# Mutations in an antibody Fv designed against the 3-isopropylmalate dehydratase small subunit

The target is the 3-isopropylmalate dehydratase small subunit, with the sequence: MKGTAWKFGNDIDTDIIVPGRYLIYTDEERLSQHCMEGLDPEFNEKCKKGDFIVAGTNFGCGSSREHAPIALKGVGVSAVIAESFARIFYRNATNVGVPLLEAPGISKIVEDGEEITVDMENATITNENGESIEFKKLPPFMLEILEQGGLIEYLKNKR

The starting Fv, with heavy and light chains each numbered sequentially, is: VH: QVQLVQSGAEVKKPGASVKVSCKASGYTFTSHKMHWVRQAPGQGLEWMGWIYPGSDYTNFAQIFQGRVTLTRDTSISTAYMDLNRLKSDDTAVYYCARHLIIRGSDSGIVLDVWGAGTTVTVSS VL: DIQMTQSPSSLSASVGDRVTITCQASQDINDDLNWYQQQPGKAPKLLIYDADSLYTGVPSRFSGSGSGTDFTFTISSLQPEDIGTYYCQQKYEMYTFGGGTKLEIK

A model of the two together, with the target as the first chain:
């Protein structure tokens, strides 16, 4: 997978991903229109399907609500790559079908606006200069859930 | 040492506006949201909104939309709350409170440090 | 909007008593609930976060439990310094406080 990296900092909480005034919506289309608005109000205009979010530590902290992962799914990012994720956010995003890649050291090798290559099979991320870093390999069942678009779709297709 | 120092008491007439300041010290001001919470005499706490000083982004409780403005000046680490078209039931103590994200397996948002409050009295 | 119904609105208890305060959310908020204490004339102070986690420096006689819509705050053995008003706050959507529980000591 190749795409442009949108680089953000540490402690990107769910209020920043989707502000509280939009939580009356529950669908991908409407929530995605406001995704990351708290850090970059132009994100939805400039972000292309297949791009990546690259973040620091504790991405998705603050709340257990699913609206933030749903918004990220609706934007169509290929994955969120971060130094670390809040545990509850990681579960919620996997369940709705958003790939989360934990890659300690990613902030050192990726710059904002850089094209990166993500190899899900070998669990590597490569920058424009050919420098690579590994991310924590996803279990096969998690990859299957993500391929099917989330936990609900995975369970439907399993029967 | 984290501190929030608020501006002094205000007395206003109905229809006027008030601006309360909250000066932060002891932490990176642009990295933490700042909340505003008020408390009318003998009443409970009422959340008003927050500002993210790093990007100047805000969110408000629905009842305050159109009347409250939250701003900041990052050069002096100060947040401001402006409330316009004051009514007598806006008489309250107005608090600023720092947004802290607690790290760990159950990362959570808390209001860990509060200002001492600013009394705003609206009387005809 | 998520509404928080806190009970009782006031109570009076003796030193050493077990005190229980409840909050009910108008919808499922998972564990996104904090408890604050406000002593007379002071700003609120955080006690419990994420329903059941004790904030640093808070005495172990304070505890919280619950998830979803029903939450409980407990003081296992009431002390004289525990006088004040206790508030729950949901953080699932916005930051709504409960109406408060005024605790007095007999």
């Amino acid at each position: 997978m190749k795409g442009t990296a949108w680089k953000f900092g540490n402690d990107i909480d769910t209020d920043i991903i989707v502000p509280g005034r939009y939580l009356i919506y529950t669908d991908e289309e409407r929530l995605s229109q406001h995704c990351m608005e708290g850090l970059d109000p132009e994100f939805n205009e400039k972000c292309k399907k297949g791009d990546f979010i690259v973040a620091g530590t504790n991405f998705g902290c603050g709340s257990s609500r699913e609206h933030a992962p749903i918004a990220l799914k609706g934007v169509g990012v290929s994955a969120v790559i971060a130094e670390s994720f809040a545990r509850i956010f990681y579960r919620n995003a996997t369940n709705v079908g958003v790939p989360l890649l934990e890659a300690p050291g990613i902030s050192k090798i990726v710059e904002d606006g850089e094209e990166i290559t993500v190899d899900m099979e070998n669990a590597t991320i490569t920058n424009e200069n050919g420098e690579s870093i590994e991310f924590k390999k996803l279990p096969p069942f998690m990859l299957e859930i993500l391929e099917q678009g989330g936990l609900i779709e995975y369970l439907k297709n399993k029967r | 040492q984290v501190q929030l120092v608020q501006s002094g008491a205000e007395v206003k007439k109905p229809g006027a506006s008030v601006k309360v300041s909250c000066k932060a010290s002891g932490y990176t001001f642009t990295s933490h949201k700042m909340h505003w919470v008020r408390q009318a005499p003998g009443q409970g706490l009422e959340w008003m909104g927050w500002i993210y000083p790093g990007s100047d982004y805000t969110n408000f409780a629905q009842i305050f939309q159109g009347r409250v403005t939250l701003t900041r000046d990052t050069s002096i680490s100060t947040a401001y709350m402006d409330l316009n078209r004051l009514k007598s039931d806006d008489t309250a103590v107005y608090y600023c409170a720092r947004h802290l994200i607690i790290r760990g397996s159950d990362s959570g948002i808390v209001l860990d440090v509060w200002g001492a409050g600013t009394t705003v009295t609206v009387s005809s | 909007d998520i509404q928080m119904t806190q009970s009782p609105s006031s109570l009076s208890a003796s030193v050493g008593d077990r005190v229980t305060i409840t909050c009910q959310a108008s919808q499922d908020i998972n564990d996104d609930l904090n408890w604050y204490q406000q002593q007379p004339g002071k700003a609120p102070k955080l006690l419990i976060y994420d329903a059941d986690s004790l904030y640093t420096g808070v005495p172990s006689r304070f505890s919280g439990s619950g998830s979803g819509t029903d939450f409980t705050f407990t003081i296992s053995s009431l002390q004289p310094e525990d006088i004040g008003t206790y508030y729950c706050q949901q953080k699932y959507e916005m930051y709504t406080f409960g109406g408060g529980t005024k605790l007095e000591i007999k």

All structures and binding outcomes described here are computed predictions, not measurements.

Step 1. The first mutation is heavy P53R, at a CDR-H2 proline that makes no lasting contact with the target. After P53R, the binder is predicted to bind far more tightly than the starting design. The arginine hydrogen-bonds to the backbone of target N10, probably because its long side chain offers a donor where proline has none. Nearby, heavy Y57 gains contact with target I16, while heavy H99 loses its bond to target D13. P53R is carried forward as the running best.

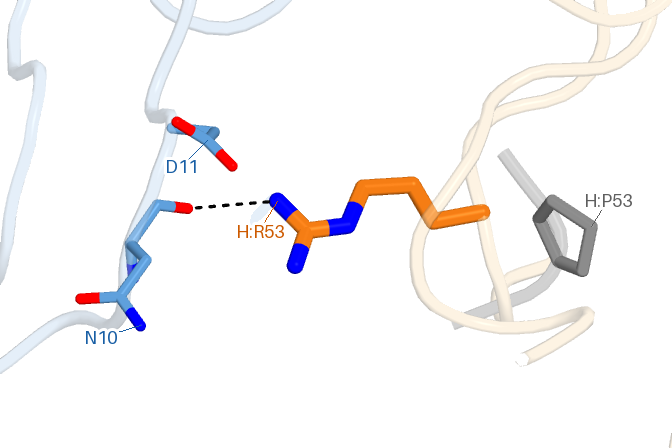
Heavy P53R beside target N10 and D11, with the old side chain in gray, the new one in orange and target residues in blue. Throughout, dashed lines are the polar contacts of just the one model drawn; a bond that most other predictions lack is treated as absent in the text.

Step 2. Heavy I109L is combined with light I29P. Heavy I109, in CDR-H3, rests against target G62, and light I29, in CDR-L1, only grazes target S64. If both are made, the binder is expected to bind about as well as the running best. Each new residue keeps its predecessor's contact, which may explain the tolerance. Neither is retained.

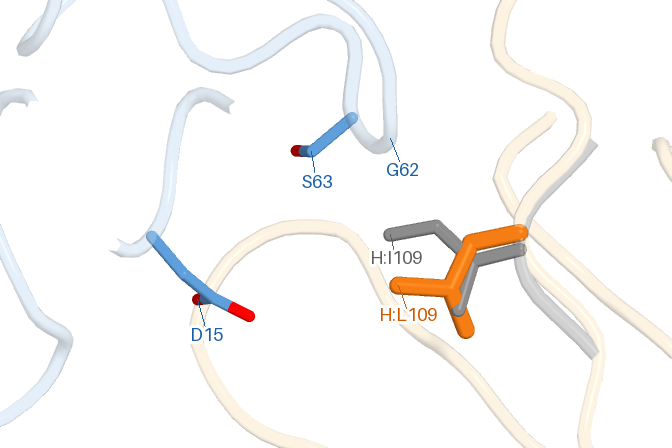
Heavy I109L with target D15, G62 and S63.

Step 3. Heavy R53I replaces the arginine that bonds to the backbone of target N10. The predicted outcome is looser binding than the running best. Isoleucine makes no persistent target contact, and several neighboring contacts revert to their starting pattern. Since proline also fares worse here, the benefit seems to lie in arginine's reach and hydrogen bonding. R53 stays.

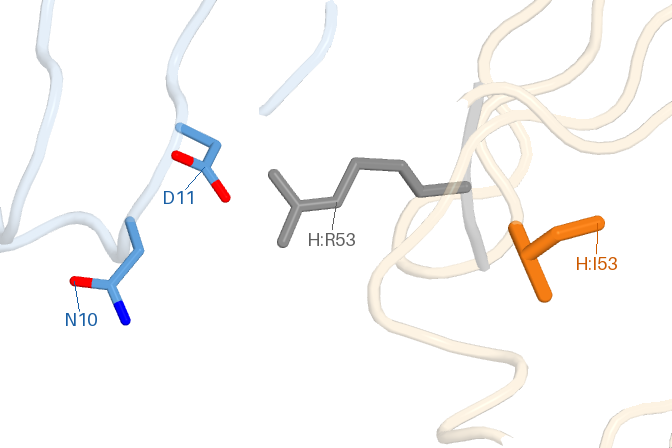
Heavy R53I with target N10 and D11.

Step 4. Heavy S55K/I101V alters a CDR-H2 serine that brushes target G38 and a CDR-H3 isoleucine that lies against target C61. The pair is predicted to weaken binding greatly. The variant cannot be placed reliably on the target, so its contacts offer no explanation, and neither mutation can be singled out. Both are discarded.

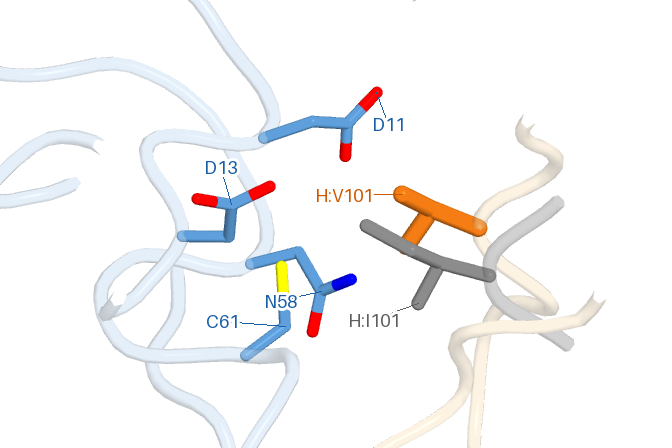
Heavy I101V with target D11, D13, N58 and C61.

Step 5. Heavy I109N puts a polar amide in place of the isoleucine next to target G62. After I109N, the binder is predicted to bind more tightly. The asparagine still sits against G62 and forms no new bond, so the contacts do not explain the gain. Conceivably an amide suits the exposed backbone of this target loop better than the hydrocarbon of isoleucine or leucine. I109N joins the running best.

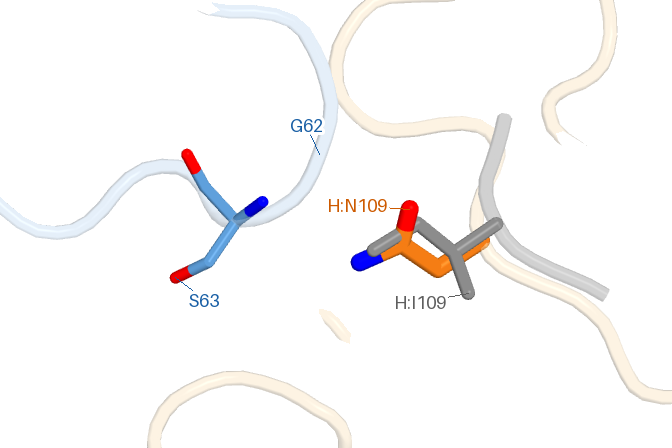
Heavy I109N with target G62 and S63.

Step 6. Heavy S107Y changes a CDR-H3 serine whose backbone and side chain both hydrogen-bond to the backbone of target G62. With this mutation, the binder is expected to bind about equally well. Tyrosine keeps the backbone bond and trades the side-chain bond for contact with target S64 and I88, effects that may roughly cancel. The serine is kept.

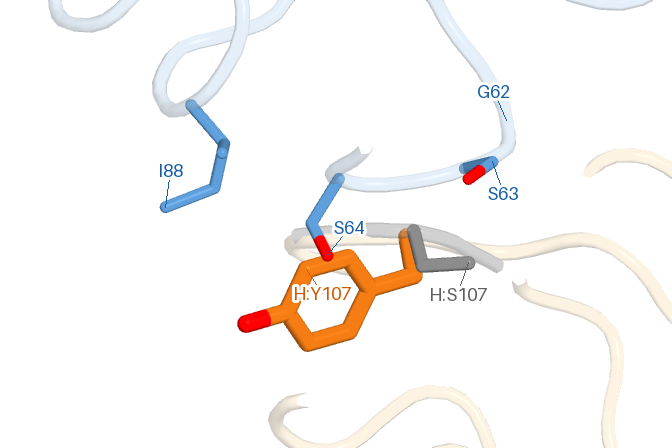
Heavy S107Y with target G62, S63, S64 and I88.

Step 7. Heavy R103E reverses the charge of a CDR-H3 residue that forms a salt bridge with target D11 and leans on target N58. Predicted binding is on par with the running best. The glutamate has no stable target contact, though heavy N59 now meets target P19 and light M94 meets target R21. The salt bridge apparently contributes little overall, perhaps because water competes for both charges. The mutation is not adopted.

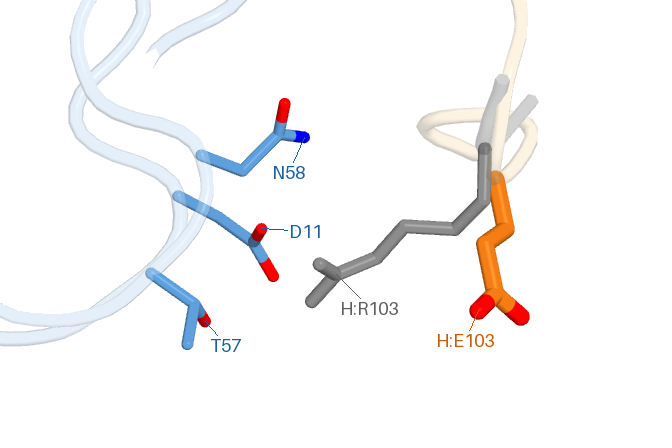
Heavy R103E with target D11, T57 and N58.

Step 8. In heavy K33N/S107P, the CDR-H1 lysine forms salt bridges with target D13 and D15, and the serine bonds to target G62. The pair weakens modelled binding sharply. The binder shifts on the target, heavy N33 only skims D13, and heavy P107 touches G62 and S63 without hydrogen bonding. Losing the charge between the aspartates is a plausible cause, but proline also constrains CDR-H3, and the effects cannot be separated. The running best stands.

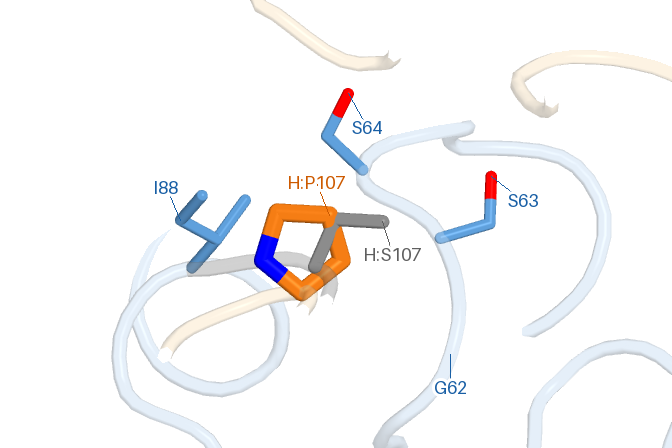
Heavy S107P with target G62, S63, S64 and I88.

Step 9. Light D32E lengthens a CDR-L1 aspartate that hydrogen-bonds to target S63 and S64. After D32E, the binder is predicted to bind much as before. Glutamate preserves those bonds, while the backbone bond to target G62 passes from heavy S107 to heavy D106. The target's serines seem to accept a carboxylate at either length. D32 remains.

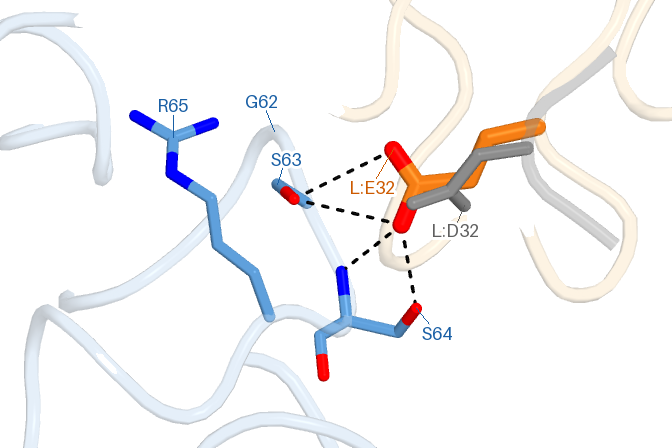
Light D32E with target G62, S63, S64 and R65.

Step 10. Light Y92F removes the hydroxyl from a CDR-L3 tyrosine that lies against target R65 and bonds through its own backbone to target S63 and R65. If Y92F is made, the binder is expected to bind about as well. Phenylalanine keeps these interactions and also touches target S64, suggesting that the hydroxyl is dispensable. The running best is unchanged.

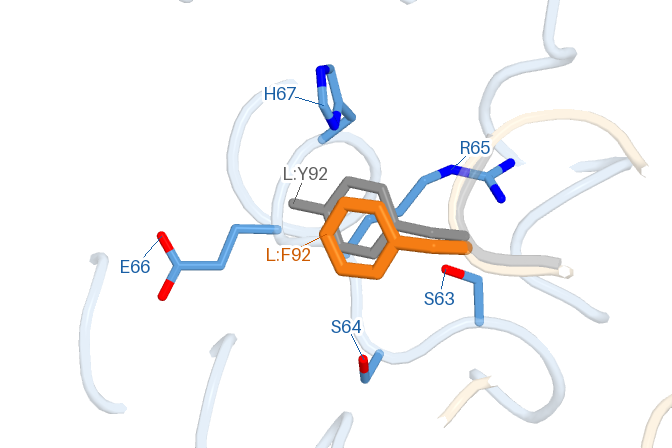
Light Y92F with target S63, S64, R65, E66 and H67.

Step 11. Heavy T58Y enlarges a CDR-H2 residue that meets the target only through a backbone hydrogen bond to R21. The prediction is far looser binding than the running best. That bond survives, but heavy R53 loses its bond to target N10, and heavy Y57 loses its contact with target I16 and its bond to E37. Despite some gains elsewhere, the bulky ring probably does indirect harm by displacing CDR-H2. It is rejected.

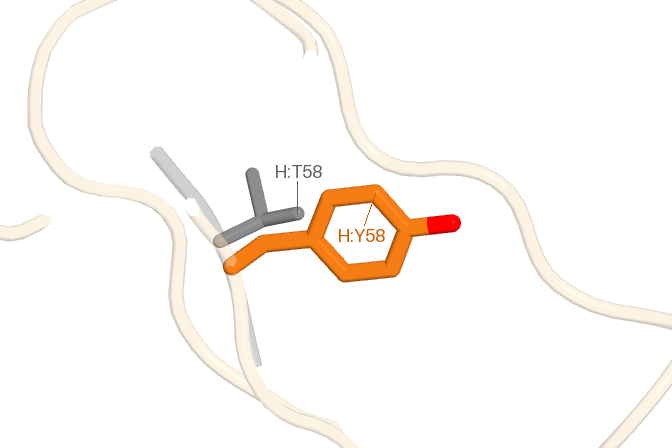
Heavy T58Y, with no target residue near enough to be drawn.

Step 12. Heavy I101Y accompanies light Y92E. The isoleucine contacts target C61, and the tyrosine contacts target R65 and bonds by its backbone to S63 and R65. Together the mutations are predicted to weaken binding greatly. Heavy Y101 reaches target N58 as well as C61, and light E92 forms a salt bridge with R65 and bonds to S63 and S64. However, position 92 loses its backbone bonds, light D32 releases S63, and heavy N109 leaves G62. Either mutation could be disturbing the fit around this target loop, and neither is kept.

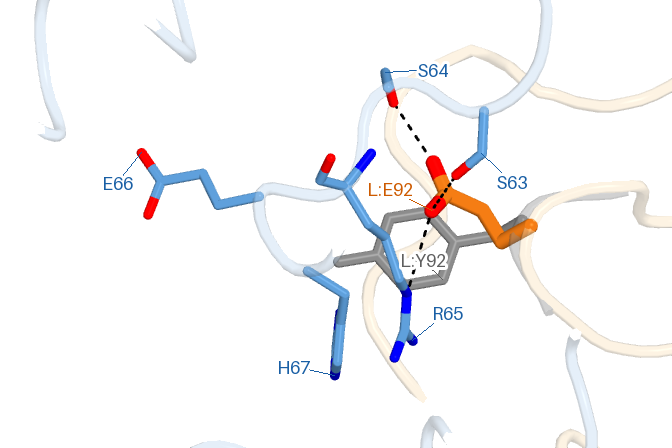
Light Y92E with target S63, S64, R65, E66 and H67.

Step 13. Light K91L/E93L replaces two charged CDR-L3 residues. K91 has only a glancing contact with target S63, and E93 lies against target L23. After K91L/E93L, the binder is expected to bind more tightly. Light L93 contacts both L23 and R65 of the target, L91 remains marginal, and light Y92 gains contact with target S64. Leucine plausibly suits L23 and the aliphatic stem of R65, and removing K91 may ease repulsion from that arginine. The credit belongs to the pair, which enters the running best.

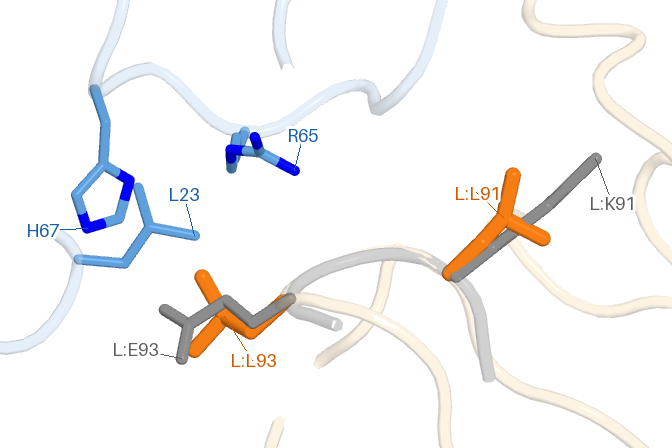
Light K91L/E93L with target L23, R65 and H67.

Step 14. Heavy R53Y is paired with light Y92H. The arginine now bonds to the backbone of target N10 and D11, and the tyrosine lies against target S64 and R65. If both are made, the binder is expected to bind much worse. Heavy Y53 merely brushes target N10 and I12, whereas light H92 keeps its backbone bonds and adds a hydrogen bond to S64. Losing the arginine probably contributes, as step 3 suggests, but the histidine may also carry a cost. Both are dropped.

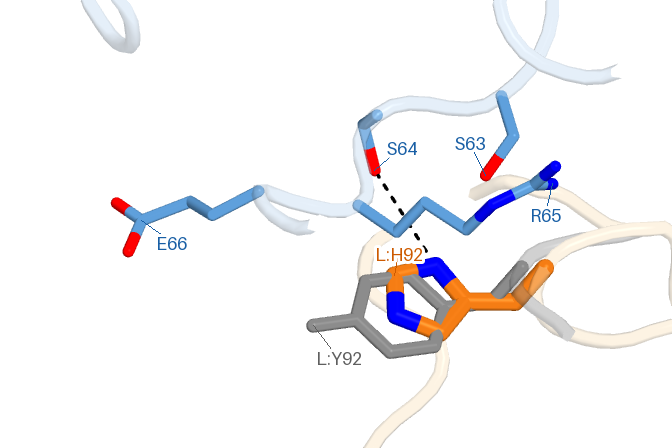
Light Y92H with target S63, S64, R65 and E66.

Step 15. Light L91I substitutes an isomer for a leucine that scarcely reaches target S63 and R65. Modelled binding is level with the running best. Isoleucine is just as peripheral, so the exact branching of this side chain appears unimportant. L91 stays.

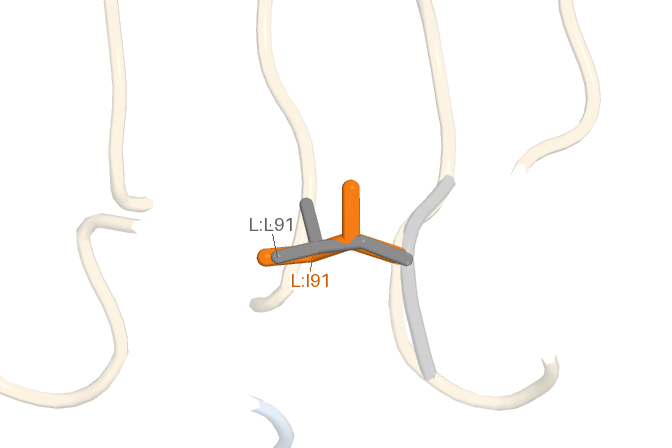
Light L91I, with no target residue within drawing range.

Step 16. Light Y92N exchanges the ring against target S64 and R65 for a small amide. The mutation is predicted to weaken binding. Asparagine hydrogen-bonds to both residues, but the backbone bond to R65 disappears, as does the bond from light D32 to target S63. The new polar contacts seem a poor substitute for a ring that may also steady its surroundings. Y92 is retained.

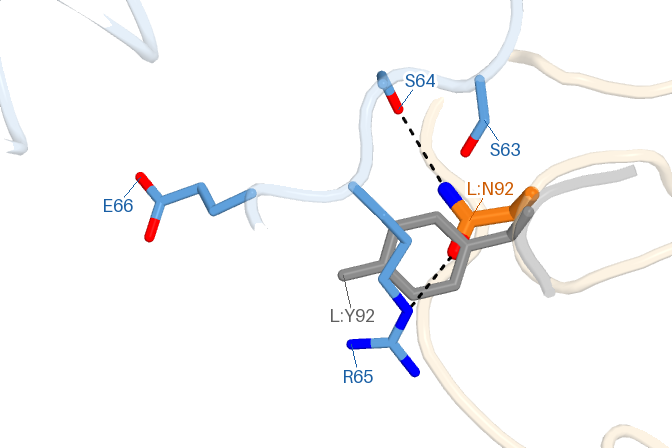
Light Y92N with target S63, S64, R65 and E66.

Step 17. Light Y92W puts a larger ring in place of the same tyrosine, which contacts target S64 and R65. After Y92W, the binder is predicted to bind more loosely. Tryptophan keeps the backbone bonds and reaches target H67, but it loses S64, and light L93 loses target R65. The indole may be too large for a space that accommodates tyrosine or phenylalanine. It is not carried forward.

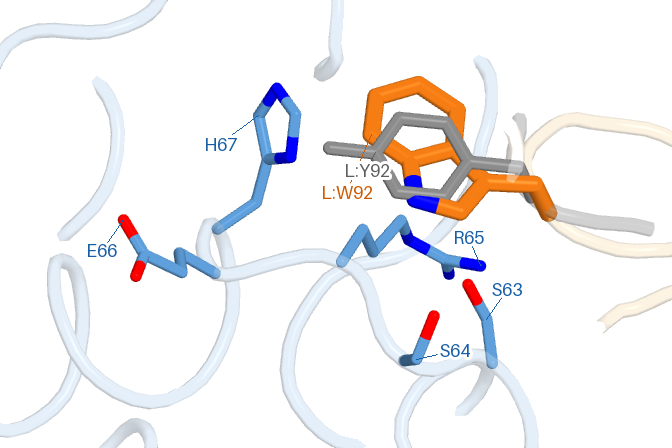
Light Y92W with target S63, S64, R65, E66 and H67.

The best design overall is that of step 13, carrying heavy P53R/I109N and light K91L/E93L. It has a confidently modelled interface and is predicted to bind far more tightly than the starting design.

Its sequence is: VH: QVQLVQSGAEVKKPGASVKVSCKASGYTFTSHKMHWVRQAPGQGLEWMGWIYRGSDYTNFAQIFQGRVTLTRDTSISTAYMDLNRLKSDDTAVYYCARHLIIRGSDSGNVLDVWGAGTTVTVSS VL: DIQMTQSPSSLSASVGDRVTITCQASQDINDDLNWYQQQPGKAPKLLIYDADSLYTGVPSRFSGSGSGTDFTFTISSLQPEDIGTYYCQQLYLMYTFGGGTKLEIK

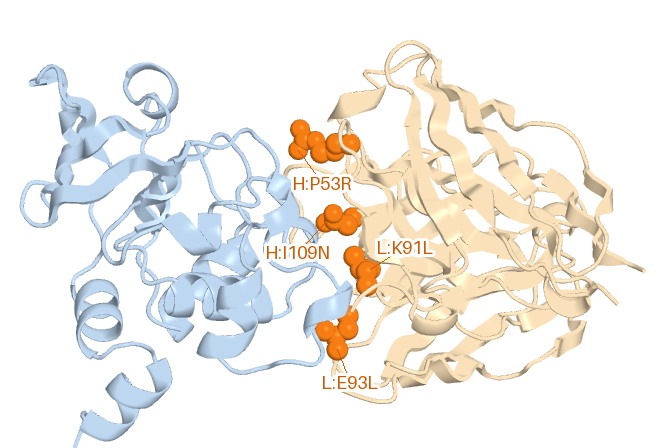
The final complex, with the target in pale blue, the binder in pale orange and the side chains that differ from the start as orange spheres.

Against the target's acidic stretch from N10 to D15, the predictions favor a long hydrogen-bond donor at heavy 53, where arginine reaches the backbone of N10 and D11. Heavy K33 pairs with D13 and D15 and appears worth preserving, although it was never changed alone. Heavy W50 and light Y95 also bond to D15, and heavy Y52 and Y57 together cover target I16, P19 and E37 to L39, but these four were not varied.

Along the target loop from C61 to R65, the predictions favor asparagine at heavy 109, a carboxylate at light 32, and tyrosine or phenylalanine at light 92. They favor aliphatic residues at light 91 and 93 over the original charged pair, with L93 covering target L23 and R65. Heavy 103 tolerates charge reversal, and heavy 107 accepts tyrosine.

The predictions disfavor proline or isoleucine at heavy 53, a bulky ring at heavy 58, and asparagine or tryptophan at light 92. Heavy I101 warrants caution, since both its replacements fared badly, though each came with another mutation. An added salt bridge or hydrogen bond does not by itself signal stronger predicted binding, particularly when the bonds around it are lost.